# Substitutions in an antibody Fv against a Sulfobacillus monooxygenase

The target is an antibiotic biosynthesis monooxygenase from Sulfobacillus.

Target sequence: MVVLTAHYVTRPEDTDAILTDLATMTELVRMHEPGCAEYRVLRRVDQPHELLLYEAYQDQAALEAHSATAYFQEIVLGRIVPRLISRERTLWTVAGDPV

Starting Fv, numbered sequentially along each chain: VH: QVQLPESGPRLVKPSETLSLTCSVSGESISSSGKFWTWIRQHPGKGLEWIGNIFSIGITRYSPSLKTRLTISIDTSKNQFYLRLNSATAADTAVYYCARVEYGDEGNSLVVHYRVVWGQGTTVTVSS VL: DIVMTQSPLSLPVTPGEPASISCRSSQSLLASSVNSLLDWYLQKPGQSPQLLIYLNRNRASGVPDRFSGSGSGTYFTLKISRVEAEDVGVYYCMQRLQEPYTFGQGTKVEIK

Predicted complex (target, then binder):
């Protein structure tokens, strides 16, 4: 299990449009990526323009397949990322799993 | 080196179907990181985006053309296609196919963006 | 649809001098403090269009540093610091903020 977190800081005026694009991403991932166990978009309670994506993939190959999809490249790289104030991605493993 | 020659009939009668092929050479059409686009150039009016197809078959269409438009892909032939039903004189244009590529820069907010165009093929819709 | 309006439509130039083309959008194209979803293309005579500038400020691979983009929001400028003879052709701005992606009507640059 490979877990990716992506912290997005948006301008407040862009947050709703970005959430709409992320809802489209969530549906496409659910439809086309059986290797993705979890794809969640979280909104920070006290700073609602800050988003956290929690993504769980069965293995590294499933994560690479996600990044290679044309819709990830169109929606995330082509529309969302250019609008962000900041983007930070961190990789995790499940605590207690073998390295 | 990628090349994208367009082909198909140069003359189409009104109400008939305009059909074009983009033949991709120099790389596989199923290569990751790329998607495939049709654009046309009207005489004296400039450029119009028609639509995209992703390697997994997902399409995005211009709303003004959507009801008449089909874009499809055949990975075994390394080709993608444009089909525009019920052609009118307004469909007279030079038709281009193009390959679009985005690069992920990790945590960077600047993505790499590359576009390669075909040479174009002229289609005239006339009786 | 987002309407893209270019000015001028015809631009006669003298080699060695600067040139400037403007592009206006009917809606803001600003995506972040540094990114606007606006690209510039050049179509040289007898050729297909080629990408010059993406995200308003980034030169495409192989594009000389005499080309630059500036502006934000609804108003953008392509500048050529020192025009060369190979710079003739039709310049287009394009927005990719929302579908349908739309182009300006073009600016024809030609030698006086």
């Amino acid at each position: 299990m490979v877990v990716l977190t992506a912290h997005y800081v948006t301008r407040p005026e862009d947050t709703d449009a970005i959430l709409t694009d992320l809802a489209t991403m969530t549906e496409l991932v659910r439809m086309h990526e059986p290797g993705c166990a979890e794809y969640r978009v979280l909104r920070r309670v006290d700073q609602p323009h800050e988003l956290l994506l929690y993504e769980a993939y069965q293995d590294q190959a499933a994560l690479e397949a996600h990044s290679a999809t044309a819709y990830f490249q169109e929606i995330v790289l082509g529309r969302i990322v250019p609008r962000l104030i900041s983007r930070e991605r961190t990789l995790w493993t499940v605590a207690g799993d073998p390295v | 080196q990628v090349q994208l020659p367009e082909s198909g009939p140069r003359l189409v009668k009104p109400s008939e179907t305009l059909s074009l092929t983009c033949s991709v050479s120099g790389e596989s059409i199923s290569s990751s990181g790329k998607f495939w686009t049709w654009i046309r150039q009207h005489p004296g009016k400039g450029l119009e985006w028609i639509g995209n197809i992703f390697s997994i078959g997902i399409t995005r269409y211009s709303p003004s053309l959507k009801t008449r438009l089909t874009i499809s892909i055949d990975t075994s032939k390394n080709q993608f296609y444009l089909r525009l039903n019920s052609a009118t004189a307004a469909d007279t244009a030079v038709y281009y196919c193009a390959r679009v590529e985005y690069g992920d820069e990790g945590n960077s907010l600047v993505v790499h963006y590359r576009v390669v165009w075909g040479q174009g093929t002229t289609v005239t819709v006339s009786s | 649809d987002i309407v893209m309006t270019q000015s001028p439509l015809s631009l006669p130039v003298t080699p060695g001098e600067p040139a400037s083309i403007s592009c206006r959008s009917s809606q803001s194209l600003l995506a972040s403090s540094v990114n606007s979803l606006l690209d510039w293309y050049l179509q040289k005579p007898g050729q297909s269009p080629q990408l010059l500038i993406y995200l308003n400020r980034n030169r495409a691979s192989g594009v000389p540093d005499r080309f630059s983009g500036s502006g934000s929001g609804t108003y953008f400028t392509l500048k050529i610091s020192r025009v060369e003879a190979e710079d003739v052709g039709v310049y287009y701005c394009m927005q990719r903020l929302q579908e349908p992606y739309t182009f300006g009507q073009g600016t024809k640059v030609e030698i006086k």

All structures and binding changes here come from computational prediction, and none has been measured.

1. The first mutant changes heavy Phe54 to Met in CDR-H2, trading an aromatic ring for a flexible side chain. The starting Fv, which is the parent for now, has no reliable placement on the target, so the ring's contacts are unknown. The mutant is predicted to bind more weakly. Its placement is also uncertain, leaving no contacts to explain the loss.

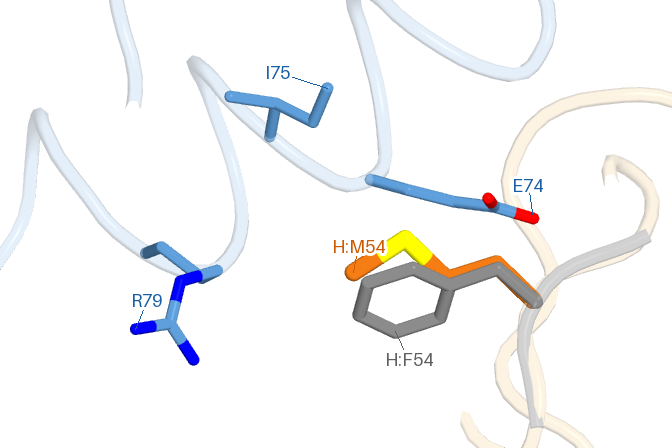
Heavy Phe54 to Met near target Glu74, Ile75 and Arg79, with the old binder laid onto the new pose, the old side chain gray, the new one orange and target residues blue. Only one of the repeated predictions is pictured each time, with dashes for its possible hydrogen bonds; some don't hold up in repeat predictions, and the text doesn't count them.

2. Heavy Gly103 to Asp and heavy Leu109 to Pro in CDR-H3 come together with light Leu30 to Val in CDR-L1. None of the old residues has assignable contacts. The predicted effect is negative, and the pose stays unresolved. Removing a glycine and adding a proline could both restrict the loop, but the substitutions cannot be judged separately.

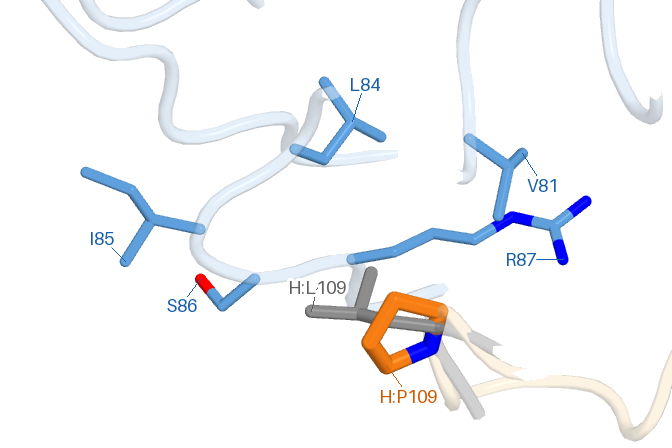
Heavy Leu109 to Pro, with target Val81 and Leu84 through Arg87.

3. Light Leu97 to Ile moves a side-chain branch closer to the CDR-L3 backbone, again at a position with unknown partners. This mutant underperforms in silico. No dependable pose shows why, and the starting Fv remains the parent.

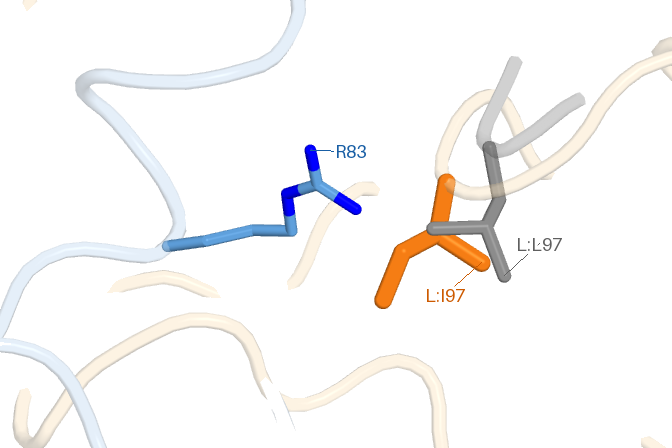
Light Leu97 to Ile beside target Arg83.

4. Heavy Asp104 to Gly removes an acidic CDR-H3 side chain whose contacts are likewise unknown. Predicted binding is stronger, and the Fv now takes a defined position on the target. Gly104 only grazes target Leu77, so the benefit is probably indirect: a freer backbone, or the loss of a charge near a hydrophobic surface, may let the loop settle. This mutant becomes the parent.

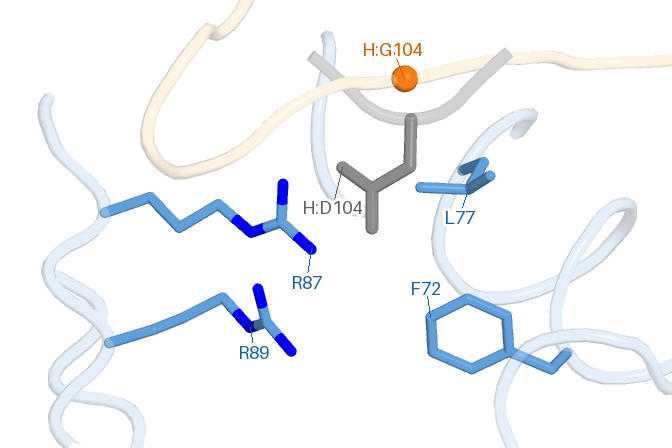
Heavy Asp104 to Gly, with target Phe72, Leu77, Arg87 and Arg89.

5. Light Leu37 to Tyr enlarges a CDR-L1 residue that rests against target Pro82. The mutant is predicted to bind more weakly, and its placement becomes uncertain. The ring may not fit the way this parent sits on the target, so Leu stays.

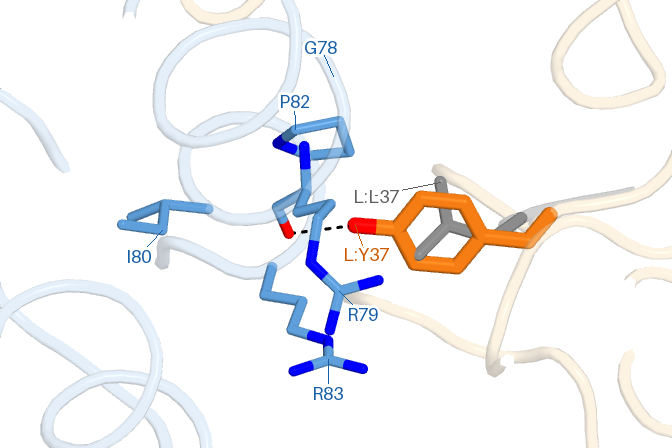
Light Leu37 to Tyr near target Arg79, Pro82 and Arg83.

6. Heavy Tyr102 to Arg replaces a CDR-H3 ring lying across Gln73, Glu74 and Gly78 on a helical stretch of the target. Predicted binding is much weaker, with no trustworthy pose. A glycine in a helix leaves a shallow patch that a flat ring can cover. Arg probably covers it poorly, even with an opposite charge nearby on target Glu74.

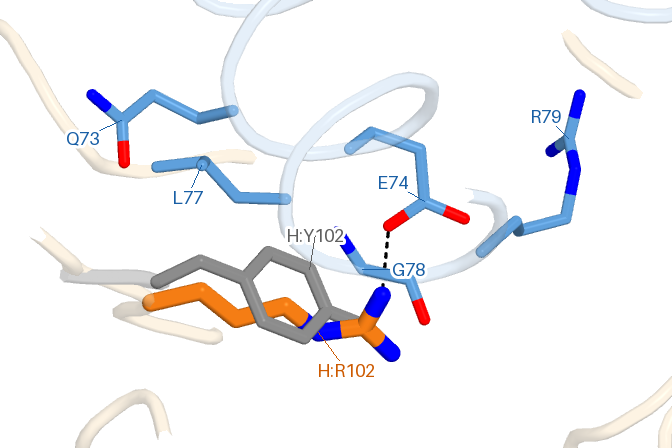
Heavy Tyr102 to Arg, with target Gln73, Glu74, Leu77, Gly78 and Arg79.

7. Heavy Gly106 to Glu adds an acidic side chain to CDR-H3, where the glycine backbone hydrogen-bonds to target Arg87. The predicted effect is negative, and no new contacts can be assigned. In this parent, the loop may rely on glycine's flexibility to meet the target strand. Mutant 4 remains the parent.

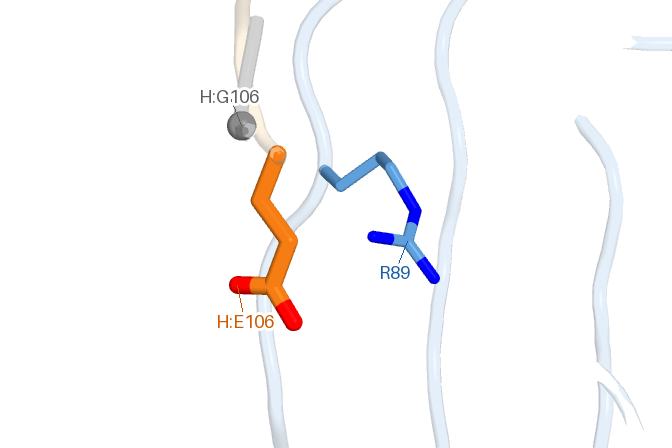
Heavy Gly106 to Glu beside target Arg89.

8. This mutant combines heavy Phe35 to His in CDR-H1 with heavy Phe54 to Met and heavy Gly106 to Glu. In the parent, Phe35 touches target Glu74, Phe54 covers target Ala70, Tyr71 and Glu74, and the Gly106 backbone bonds to target Arg87. The combination is predicted to bind far more tightly and becomes the parent. His35 hydrogen-bonds to the backbone of target Ala70 and lies against that residue and Glu74. Met54 keeps the contacts with target Ala70 and Tyr71, and Glu106 forms a salt bridge with target Arg89. The surroundings shift too: heavy Arg60 pairs with target Glu74 as heavy Asn52 loses its hydrogen bond there, and the backbone of heavy Glu105 picks up target Arg87. Heavy Ile58 gains target Tyr71, while heavy Ile56 leaves target His32 and Tyr71. Met54 and Glu106 each underperform alone in earlier parents, so either His35 outweighs their cost or they become useful in the rearranged interface.

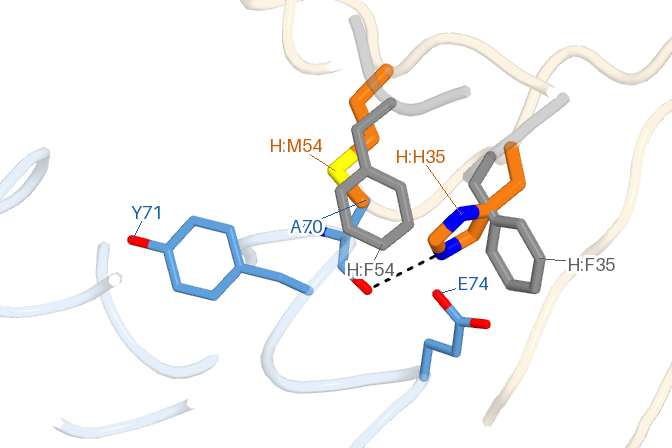
Heavy Phe54 to Met and heavy Phe35 to His, with target Ala70, Tyr71 and Glu74.

9. Heavy His35 to Phe restores the original ring in place of the histidine that bonds to target Ala70 and touches Glu74. The mutant underperforms in silico by a wide margin and loses its defined pose. This single reversal shows that His35 matters in this background, probably because its ring nitrogens allow a hydrogen bond that Phe cannot make.

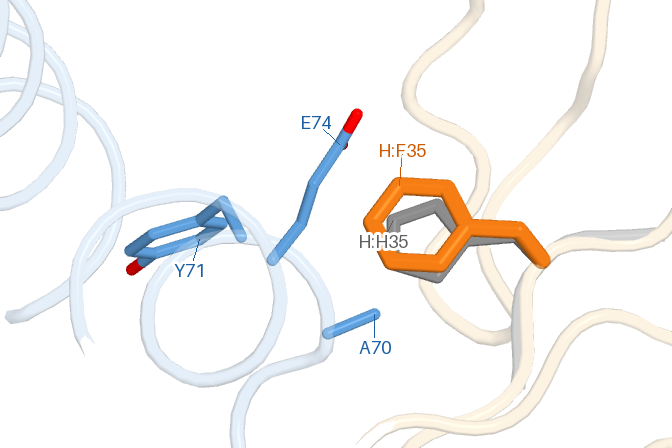
Heavy His35 to Phe, with the mutant laid onto the parent's pose near target Ala70, Tyr71 and Glu74.

10. Heavy Gly33 to Ala in CDR-H1 is combined with light Leu37 to Tyr and, in CDR-L2, light Leu55 to Val. Gly33 skims target Ala68, Ala70 and Gln73, Leu37 now leans on target Arg79 and Arg83, and Leu55 meets target Pro82. Predicted binding is much weaker, and the Fv cannot be placed reliably. An added methyl might crowd the target, or the shorter Val might miss the proline, but this mutant alone cannot assign the blame.

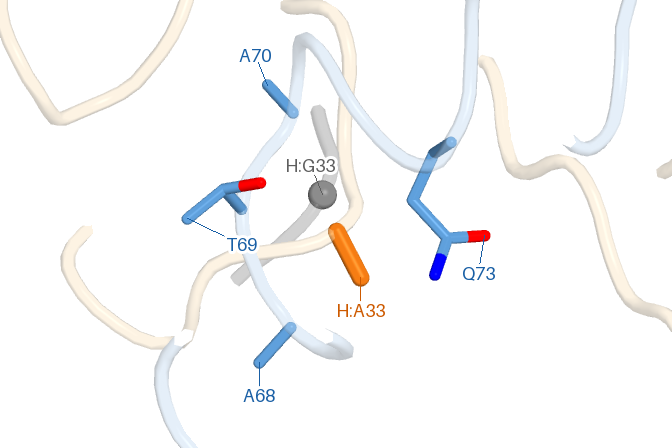
Heavy Gly33 to Ala, with target Ala68, Thr69, Ala70 and Gln73.

11. Heavy Ile58 to Val trims a carbon from a CDR-H2 residue touching target His32 and Tyr71. The predicted effect is negative. Val58 reaches only His32, and light Leu37 loses target Arg79. Heavy Ile56 moves onto both target rings and the light Leu30 backbone bonds to target Arg11, apparently without making up the difference. The extra reach of Ile seems to be useful here.

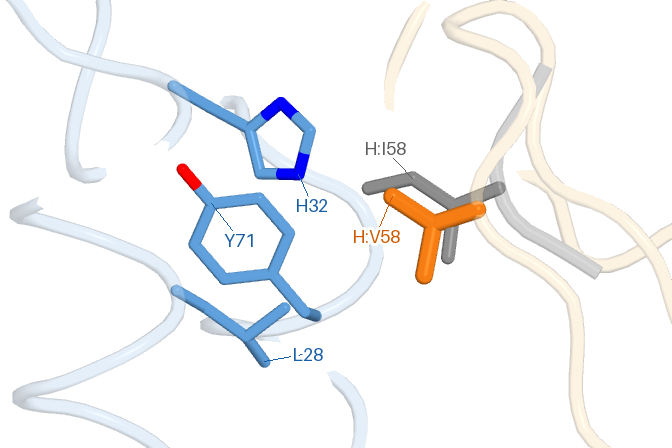
Heavy Ile58 to Val near target Leu28, His32 and Tyr71.

12. Heavy Tyr102 to Met puts a flexible, nonpolar chain where the ring covers target Gln73, Glu74 and Gly78. The mutant is predicted to bind far more weakly, with no settled pose. Hydrophobicity alone seems insufficient, which points to the shape of the ring or its hydroxyl.

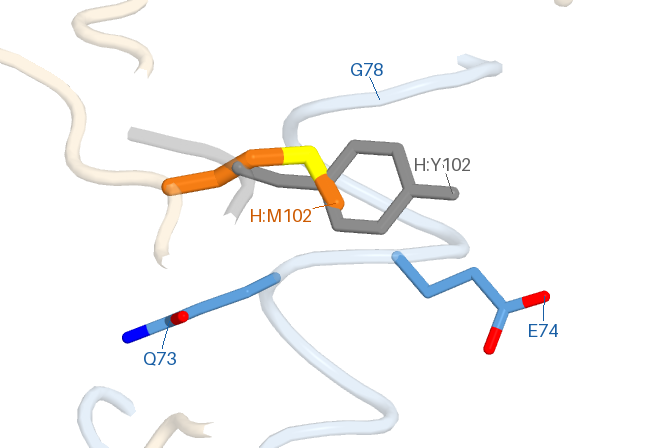
Heavy Tyr102 to Met, with target Gln73, Glu74 and Gly78.

13. Heavy Val111 to Pro alters a CDR-H3 residue nestled against target Leu77 and Val81. The predicted effect is strongly negative, and the placement is no longer clear. Proline removes a backbone NH and restricts the chain, so it may distort the loop as well as disturb a well-matched hydrophobic contact.

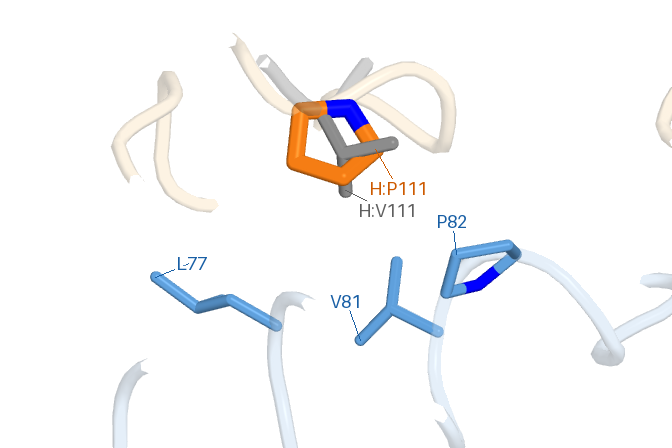
Heavy Val111 to Pro near target Leu77, Val81 and Pro82.

14. Heavy Tyr102 to Gln comes with light Leu30 to Arg and light Leu97 to Ile. Tyr102 covers target Gln73, Glu74 and Gly78, Leu30 brushes target Arg11, Asp14 and Arg83, and Leu97 just reaches target Arg79 and Arg83. Predicted binding is much weaker, and no reliable contacts emerge. Losing the tyrosine could be enough, although a new arginine near the target's own may add repulsion. Mutant 8 is still the parent.

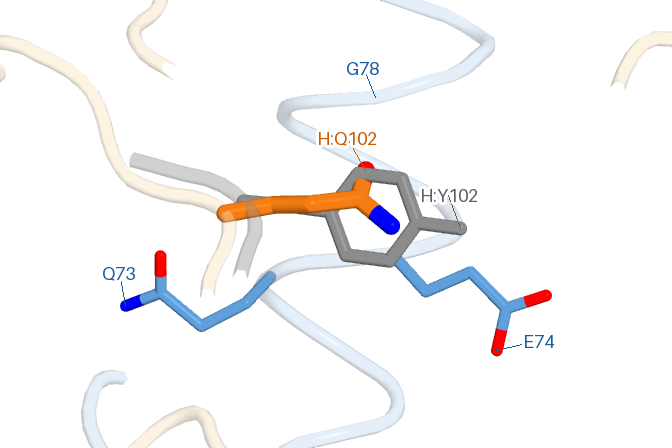
Heavy Tyr102 to Gln, with target Gln73, Glu74 and Gly78.

15. Light Leu37 to Tyr is made alone on this parent, where the leucine lies against target Arg79 and Arg83. The mutant greatly outperforms the parent in silico and replaces it. Tyr37 keeps both contacts and adds hydrogen bonds to the backbone of target Arg79 and to Arg83. Heavy Ile56 regains target His32 and Tyr71, and heavy Leu109 reaches target Leu84. Heavy Arg60 is no longer close to the like charge of target Arg79, though hydrogen bonds from light Arg96 to target Gly78 and light Tyr101 to target Arg79 are lost. Tyrosine plausibly suits the arginines by offering both a flat surface and a polar tip. The contrast with mutant 5 suggests that it needs the arrangement produced by mutant 8. The loss in mutant 10 therefore probably involves heavy Ala33, light Val55 or both.

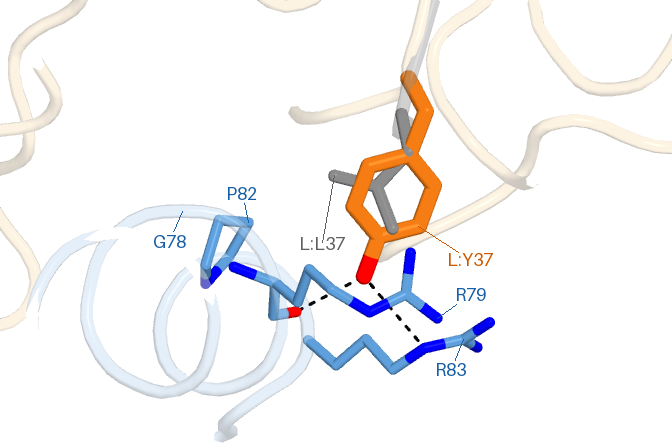
Light Leu37 to Tyr, with target Gly78, Arg79, Pro82 and Arg83.

16. Heavy Tyr102 to Asn puts a small amide in place of the ring over target Gln73, Glu74 and Gly78. The mutant is predicted to bind more weakly, so Tyr stays. Asn102 touches the same residues, heavy His35 switches its hydrogen bond from target Ala70 to Glu74, and the light Leu30 backbone bonds to target Arg83. These contacts do not clearly explain the loss, but Asn presumably covers less surface.

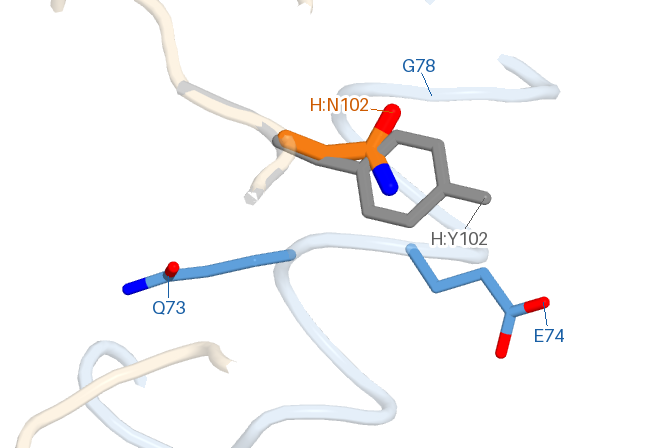
Heavy Tyr102 to Asn, with target Gln73, Glu74 and Gly78.

The best design overall is mutant 15, which carries heavy Phe35 to His, Phe54 to Met, Asp104 to Gly and Gly106 to Glu, plus light Leu37 to Tyr. It has a confidently modelled interface and is predicted to bind far more tightly than the starting Fv.

Final Fv: VH: QVQLPESGPRLVKPSETLSLTCSVSGESISSSGKHWTWIRQHPGKGLEWIGNIMSIGITRYSPSLKTRLTISIDTSKNQFYLRLNSATAADTAVYYCARVEYGGEENSLVVHYRVVWGQGTTVTVSS VL: DIVMTQSPLSLPVTPGEPASISCRSSQSLLASSVNSYLDWYLQKPGQSPQLLIYLNRNRASGVPDRFSGSGSGTYFTLKISRVEAEDVGVYYCMQRLQEPYTFGQGTKVEIK

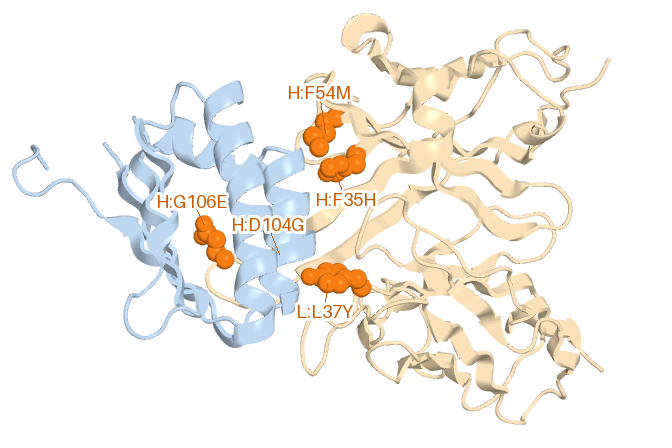
The whole final complex, with the target pale blue, the binder pale orange and side chains that differ from the start as orange spheres.

Against this target, the predictions favor rings with polar groups along the largely helical surface from Ala70 to Arg83. The best-supported choices are His at heavy 35 for target Ala70, Tyr at heavy 102 over target Gln73, Glu74 and Gly78, and Tyr at light 37 against target Arg79 and Arg83. Nonpolar contacts surround them, with heavy Ile58 on target His32 and Tyr71, heavy Val111 on target Leu77 and Val81, and light Leu55 on target Pro82.

The predictions also favor Gly at heavy 104, in a CDR-H3 whose backbone bonds to the target strand at Arg87. Heavy Glu106 and Arg60 complement the charges of target Arg89 and Glu74, and heavy Met54 fits against target Ala70 and Tyr71, although no mutant isolates a benefit from any of these.

The substitutions to avoid, by these predictions, are non-aromatic residues at heavy 102, Phe at heavy 35, Val at heavy 58 and Pro at heavy 111. Ala at heavy 33, Pro at heavy 109 and Val at light 55 are suspect only from combinations. Preferences also depend on the background: Tyr at light 37 is favored only once the heavy-chain substitutions of mutant 8 are in place.